User: The target is an S100/CaBP-9k-type calcium binding subdomain domain-containing protein from Teleostei.

Target sequence: MAEQCSDLEKAIQSLVTNFHSAAGNNSPTLKRDEFKGLLSSQLPNLTKTSASEAGMGEILQQMGVKDGEDISFQHFWNLIQSLATNQHGLLSHEKVSKCAKCVLL

Starting minibinder: SNMSDAEMDKELSGMIESSERYLENKIENASDLSLKELEEFVEFRTELLAAFMKAGFKKFGVPPRIQRKMRRRARRMKRRMMRRVRRKFN

Reply: All structures and outcomes here are computed by a structural model, so they are plausible but untested.

User: What does K59L do in the binder's second helix?

Reply: It is expected to enhance affinity, and this candidate becomes the parent. Lys59 lies against the target's Val16, Thr17 and His20, and leucine keeps Val16 and His20. The site probably favors a nonpolar chain without a charge.

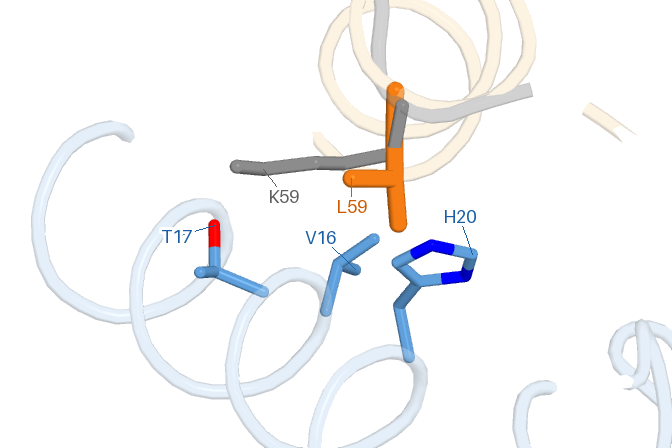
K59L (old side chain gray, new orange) beside target Val16, Thr17 and His20 (blue). In every panel, a dashed line is a polar contact in that particular model; a bond that most other predictions lack is treated as absent in the text.

User: And G14K, in the first helix?

Reply: Predicted affinity is much lower. Gly14 only grazes the target's Gln74, and with lysine the model cannot place the binder reliably. There may be no room for a long side chain.

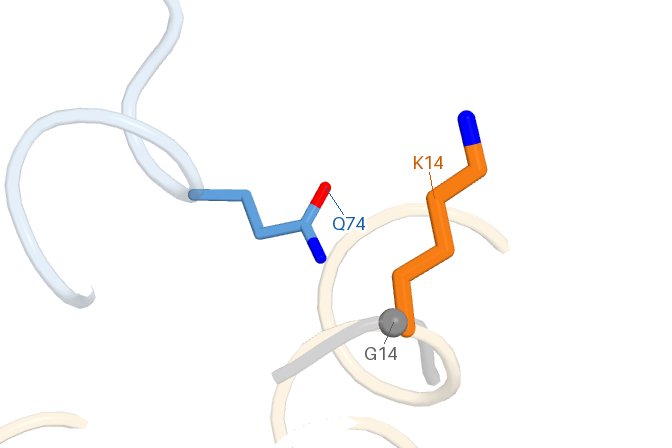
G14K beside target Gln74.

User: What about Y22W, further along that helix?

Reply: It is expected to reduce affinity. Tyr22 rests on the target's Gln81 and Thr85 and hydrogen-bonds to Thr85. Tryptophan keeps only the Thr85 packing, suggesting that tyrosine's shape and hydroxyl both help.

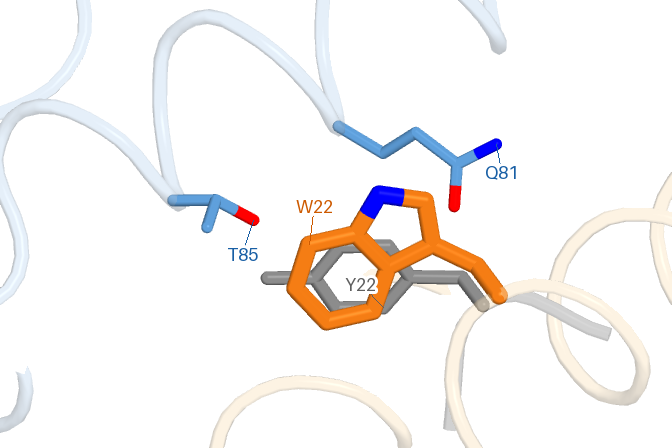
Y22W with target Gln81 and Thr85.

User: How does F52Y fare in the second helix?

Reply: Its predicted affinity is far lower. Phe52 fills a hydrophobic pocket formed by the target's Ile12, Val16, Phe73, Phe76, Trp77 and Ile80. Tyrosine adds hydrogen bonds to the backbone of Phe73 and Trp77 but loses Ile80. The binder's Met15 also loses its backbone hydrogen bond to Trp77, and its Tyr22 leaves Gln81. Burying a hydroxyl seems to cost more than the new bonds repay.

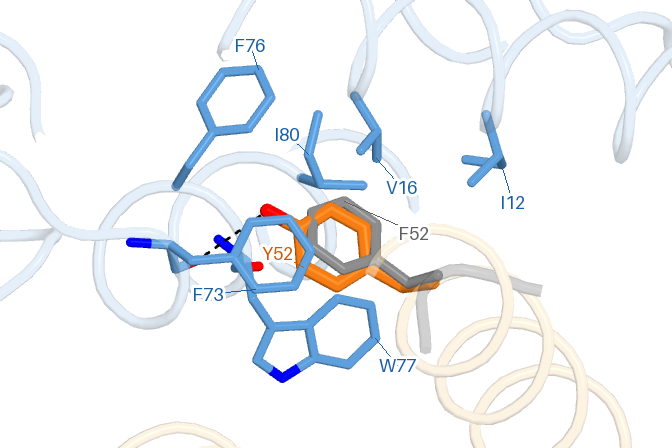
F52Y among target Ile12, Val16, Phe73, Phe76, Trp77 and Ile80.

User: What happens with F60M?

Reply: This substitution is expected to reduce affinity sharply. The parent's Phe60 sits against the target's Phe73, while the methionine candidate has no dependable binding mode. A flexible chain is probably a poor replacement for ring-to-ring packing.

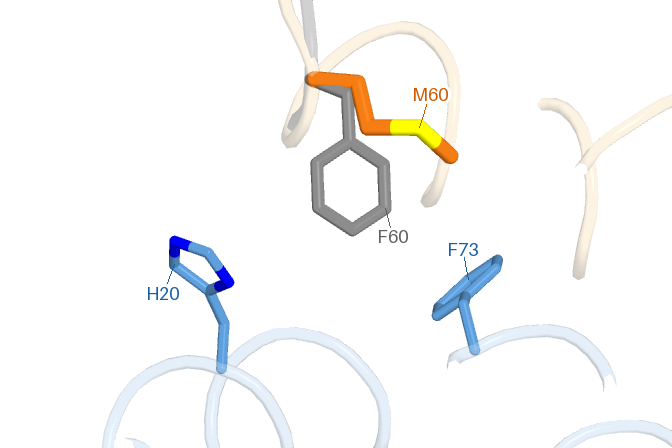
F60M near target His20 and Phe73.

User: And M15Q, in the first helix?

Reply: Predicted affinity is much lower. Met15 lies across the target's Phe73, Gln74 and Trp77, with its backbone hydrogen-bonded to Trp77. Glutamine leaves the binder's placement uncertain. It is similar in length, but its amide is likely too polar for this aromatic patch.

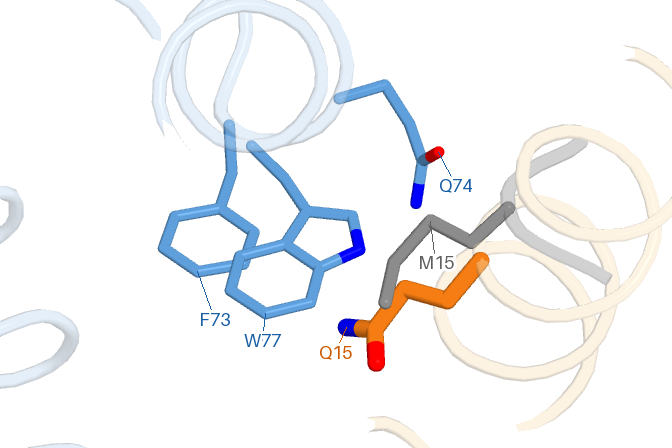
M15Q against target Phe73, Gln74 and Trp77.

User: What does E11I do, a turn earlier?

Reply: It is expected to reduce affinity greatly. Glu11 hydrogen-bonds to the backbone of the target's Gln74. Isoleucine's side chain cannot make that bond, which may be why no convincing complex emerges.

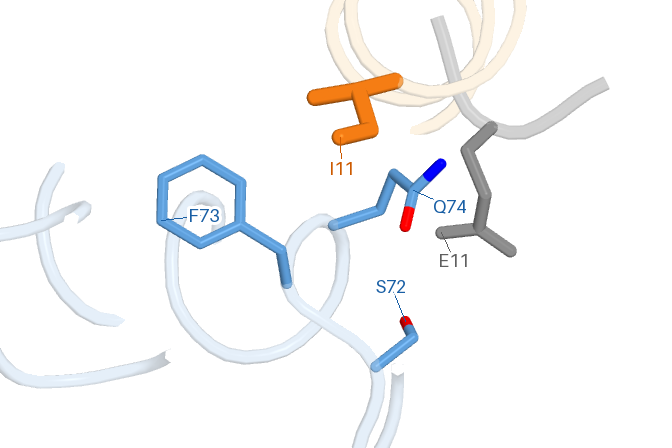
E11I near target Ser72, Phe73 and Gln74.

User: How about F52W?

Reply: Predicted affinity is lower. Tryptophan touches the same pocket residues as Phe52. The binder's Phe44 gains the target's His88 and its Leu48 gains Gln81, while its Tyr22 loses Gln81. These contacts don't clearly explain the decline, though the larger ring may shift the helices.

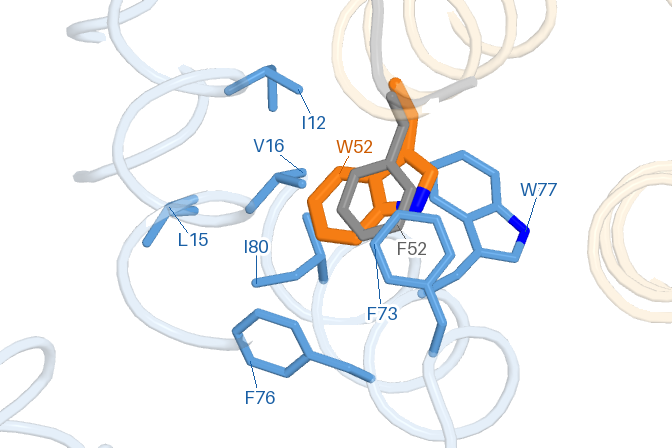
F52W in the target pocket, including Ile12, Val16, Phe73, Trp77 and Ile80.

User: And F52L?

Reply: For this candidate, predicted affinity is far lower. Phe52's pocket packing gives way to an uncertain arrangement. Leucine is hydrophobic but smaller and not flat, so it probably underfills the space.

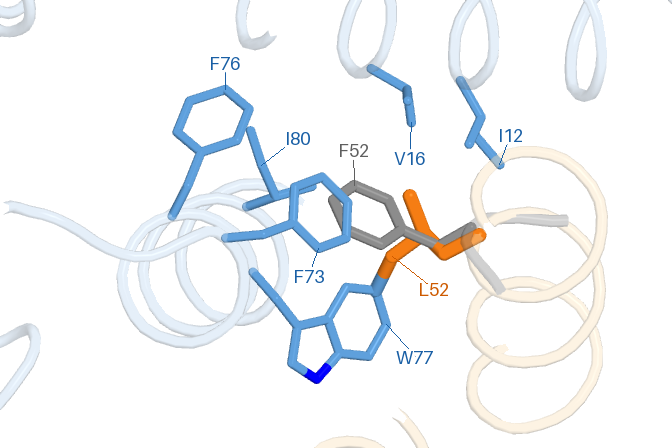
F52L with target Ile12, Val16, Phe73, Phe76, Trp77 and Ile80.

User: What about E11L?

Reply: It is expected to reduce affinity steeply. Leucine cannot replace Glu11's bond to the target's Gln74 backbone, and the binder is not reliably positioned. Leucine suits helices better than isoleucine does, so the missing polar group is the likelier shared cause.

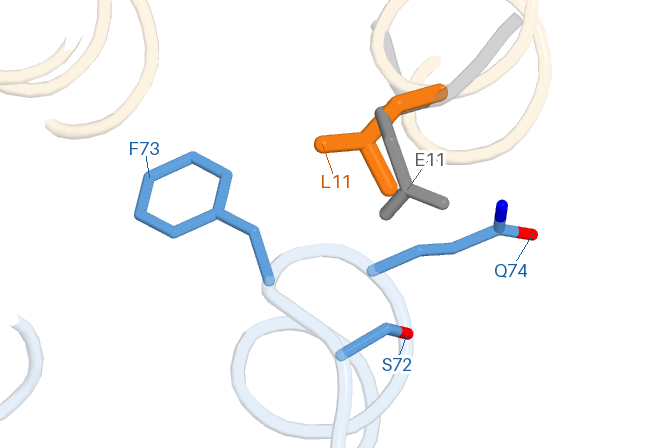
E11L laid onto the parent's pose, near target Ser72, Phe73 and Gln74.

User: How does L49F do in the second helix?

Reply: Predicted affinity is much lower. Leu49 leans on the target's Trp77, and phenylalanine yields no trustworthy complex. The ring may crowd Trp77 or the binder's own core.

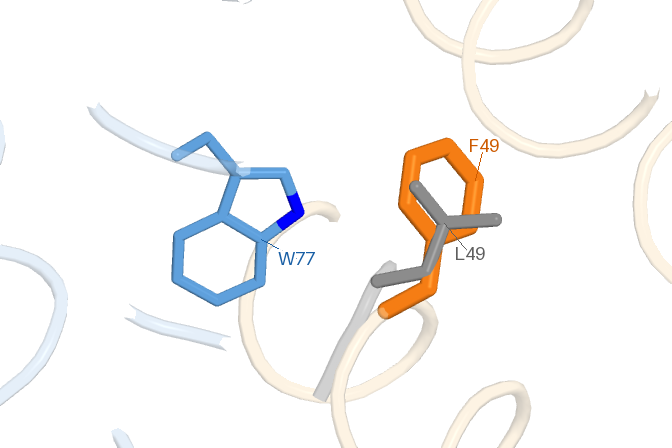
L49F beside target Trp77.

User: And F52V?

Reply: It is expected to reduce affinity severely, and the model settles on no clear pose. Valine is presumably too short to reach across the target pocket as Phe52 does.

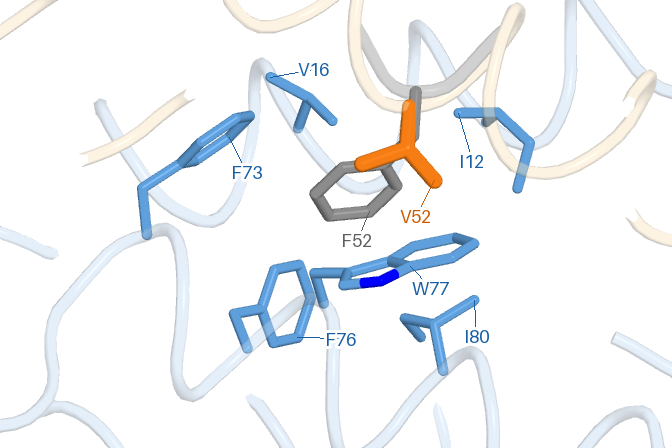
F52V laid onto the parent's pose, among target Ile12, Val16, Phe73, Phe76, Trp77 and Ile80.

User: What about F52H?

Reply: Predicted affinity is far lower, and the binding mode is doubtful. Histidine offers a flat ring like Phe52, but a smaller, polar one. Taken together, the substitutions here suggest that the pocket wants a nonpolar ring of phenylalanine's size.

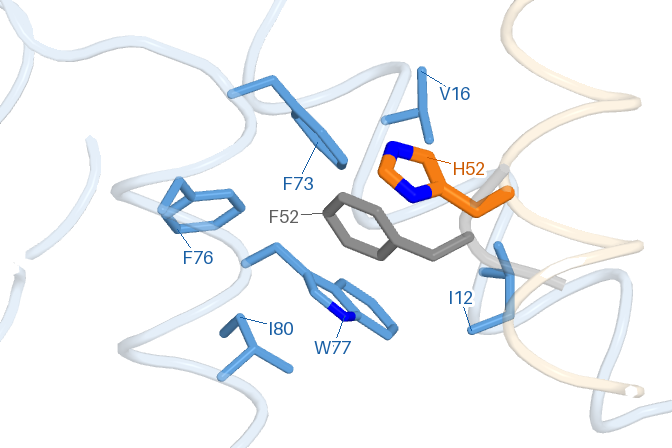
F52H with target Ile12, Val16, Phe73, Phe76, Trp77 and Ile80.

User: What does E40M do, early in the second helix?

Reply: It is expected to reduce affinity substantially. Glu40 just brushes the target's Val96, and methionine makes no lasting target contact. The binder's Tyr22 also slips off Gln81, but these small changes don't account for so large an effect.

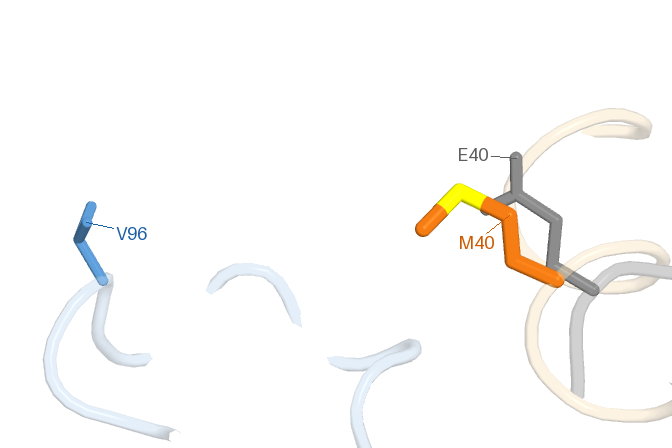
E40M near target Val96.

User: And A55L?

Reply: Its predicted affinity is much lower. Ala55 nestles against the target's Gln13 and Val16, whereas leucine leaves the complex poorly defined. The helices probably approach too closely for the extra bulk.

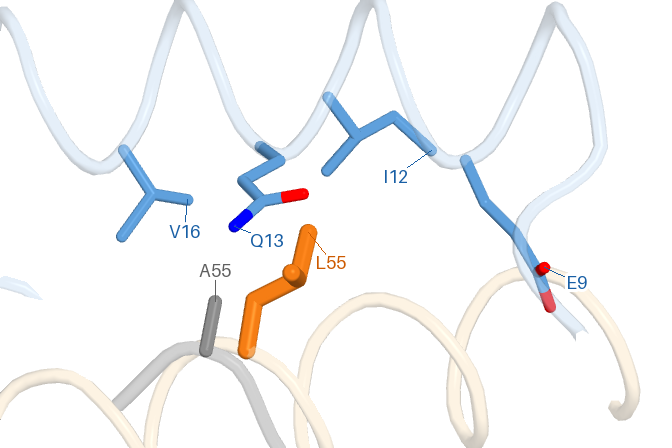
A55L facing target Glu9, Ile12, Gln13 and Val16.

User: How does R45H fare in the same helix?

Reply: Predicted affinity is higher, so it joins K59L in the parent. Arg45 packs against the target's Gln81 and hydrogen-bonds to its side chain, its backbone and Thr85. Histidine keeps a hydrogen bond to Gln81 and now rests on Trp77. New binder-to-target contacts also appear: Leu33 with Leu91, Phe44 with Thr85, and a hydrogen bond from Glu37 to His93. The compact ring may let this end of the binder settle closer.

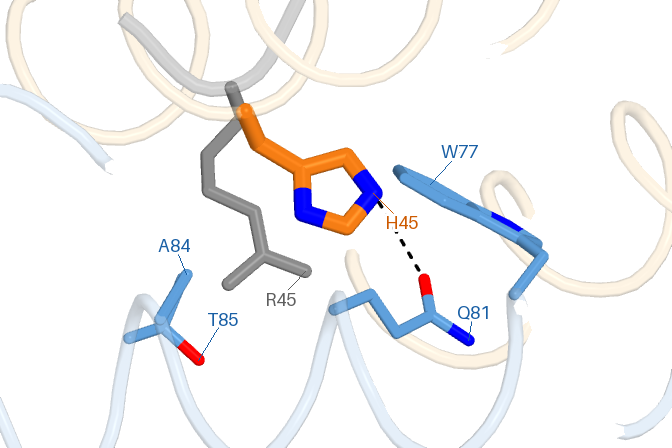
R45H with target Trp77, Gln81, Ala84 and Thr85.

User: What about G56F?

Reply: It is expected to enhance affinity and is carried forward. Gly56 hardly reaches the target's Phe73, while phenylalanine packs against it. The binder's Leu59 also gains Phe73, and its Phe60 gains His20. Some binder-to-target packing is lost: Met15 with Gln74, Leu33 with Leu91, and His45 with Trp77. Filling a gap beside Phe73 probably outweighs those losses.

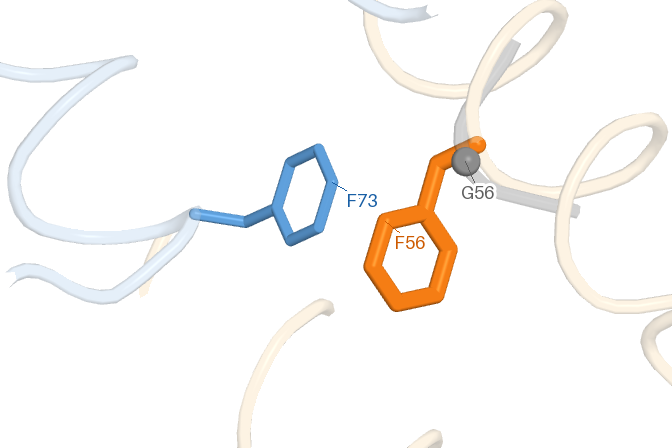
G56F against target Phe73.

User: Which design is best overall?

Reply: It is R45H+G56F+K59L, which has a confidently modelled interface and much higher predicted affinity than the starting design.

Final sequence: SNMSDAEMDKELSGMIESSERYLENKIENASDLSLKELEEFVEFHTELLAAFMKAFFKLFGVPPRIQRKMRRRARRMKRRMMRRVRRKFN

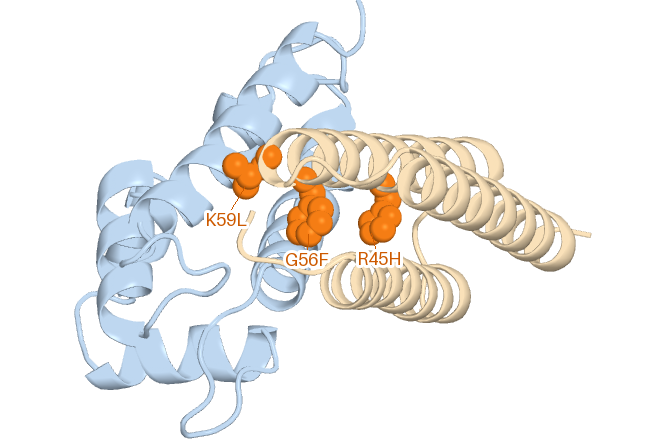
The final complex, with the target pale blue, the binder pale orange and the side chains that differ from the start as orange spheres.

User: What does this target want from a binder?

Reply: The predictions favor a hydrophobic center around the target's Ile12, Val16, Phe73, Phe76 and Trp77. The binder does best with phenylalanine at 52 in that pocket, Met15 and Leu49 against Trp77, and Phe56, Leu59 and Phe60 gathered around Phe73.

At the rim, they favor specific hydrogen bonds: the binder's Glu11 to the target's Gln74 backbone, Tyr22 to Thr85, and His45 to Gln81. Binder positions 14 and 55 seem to need small residues, and Glu40 is worth keeping, though the reason is unclear.

They disfavor polar side chains at 15 and 52, resizing the ring at 52, replacing the ring at 60 with a flexible chain, and nonpolar residues at 11. Extra bulk is favored at 56, where there appears to be a gap, but not at 14, 22, 49 or 55.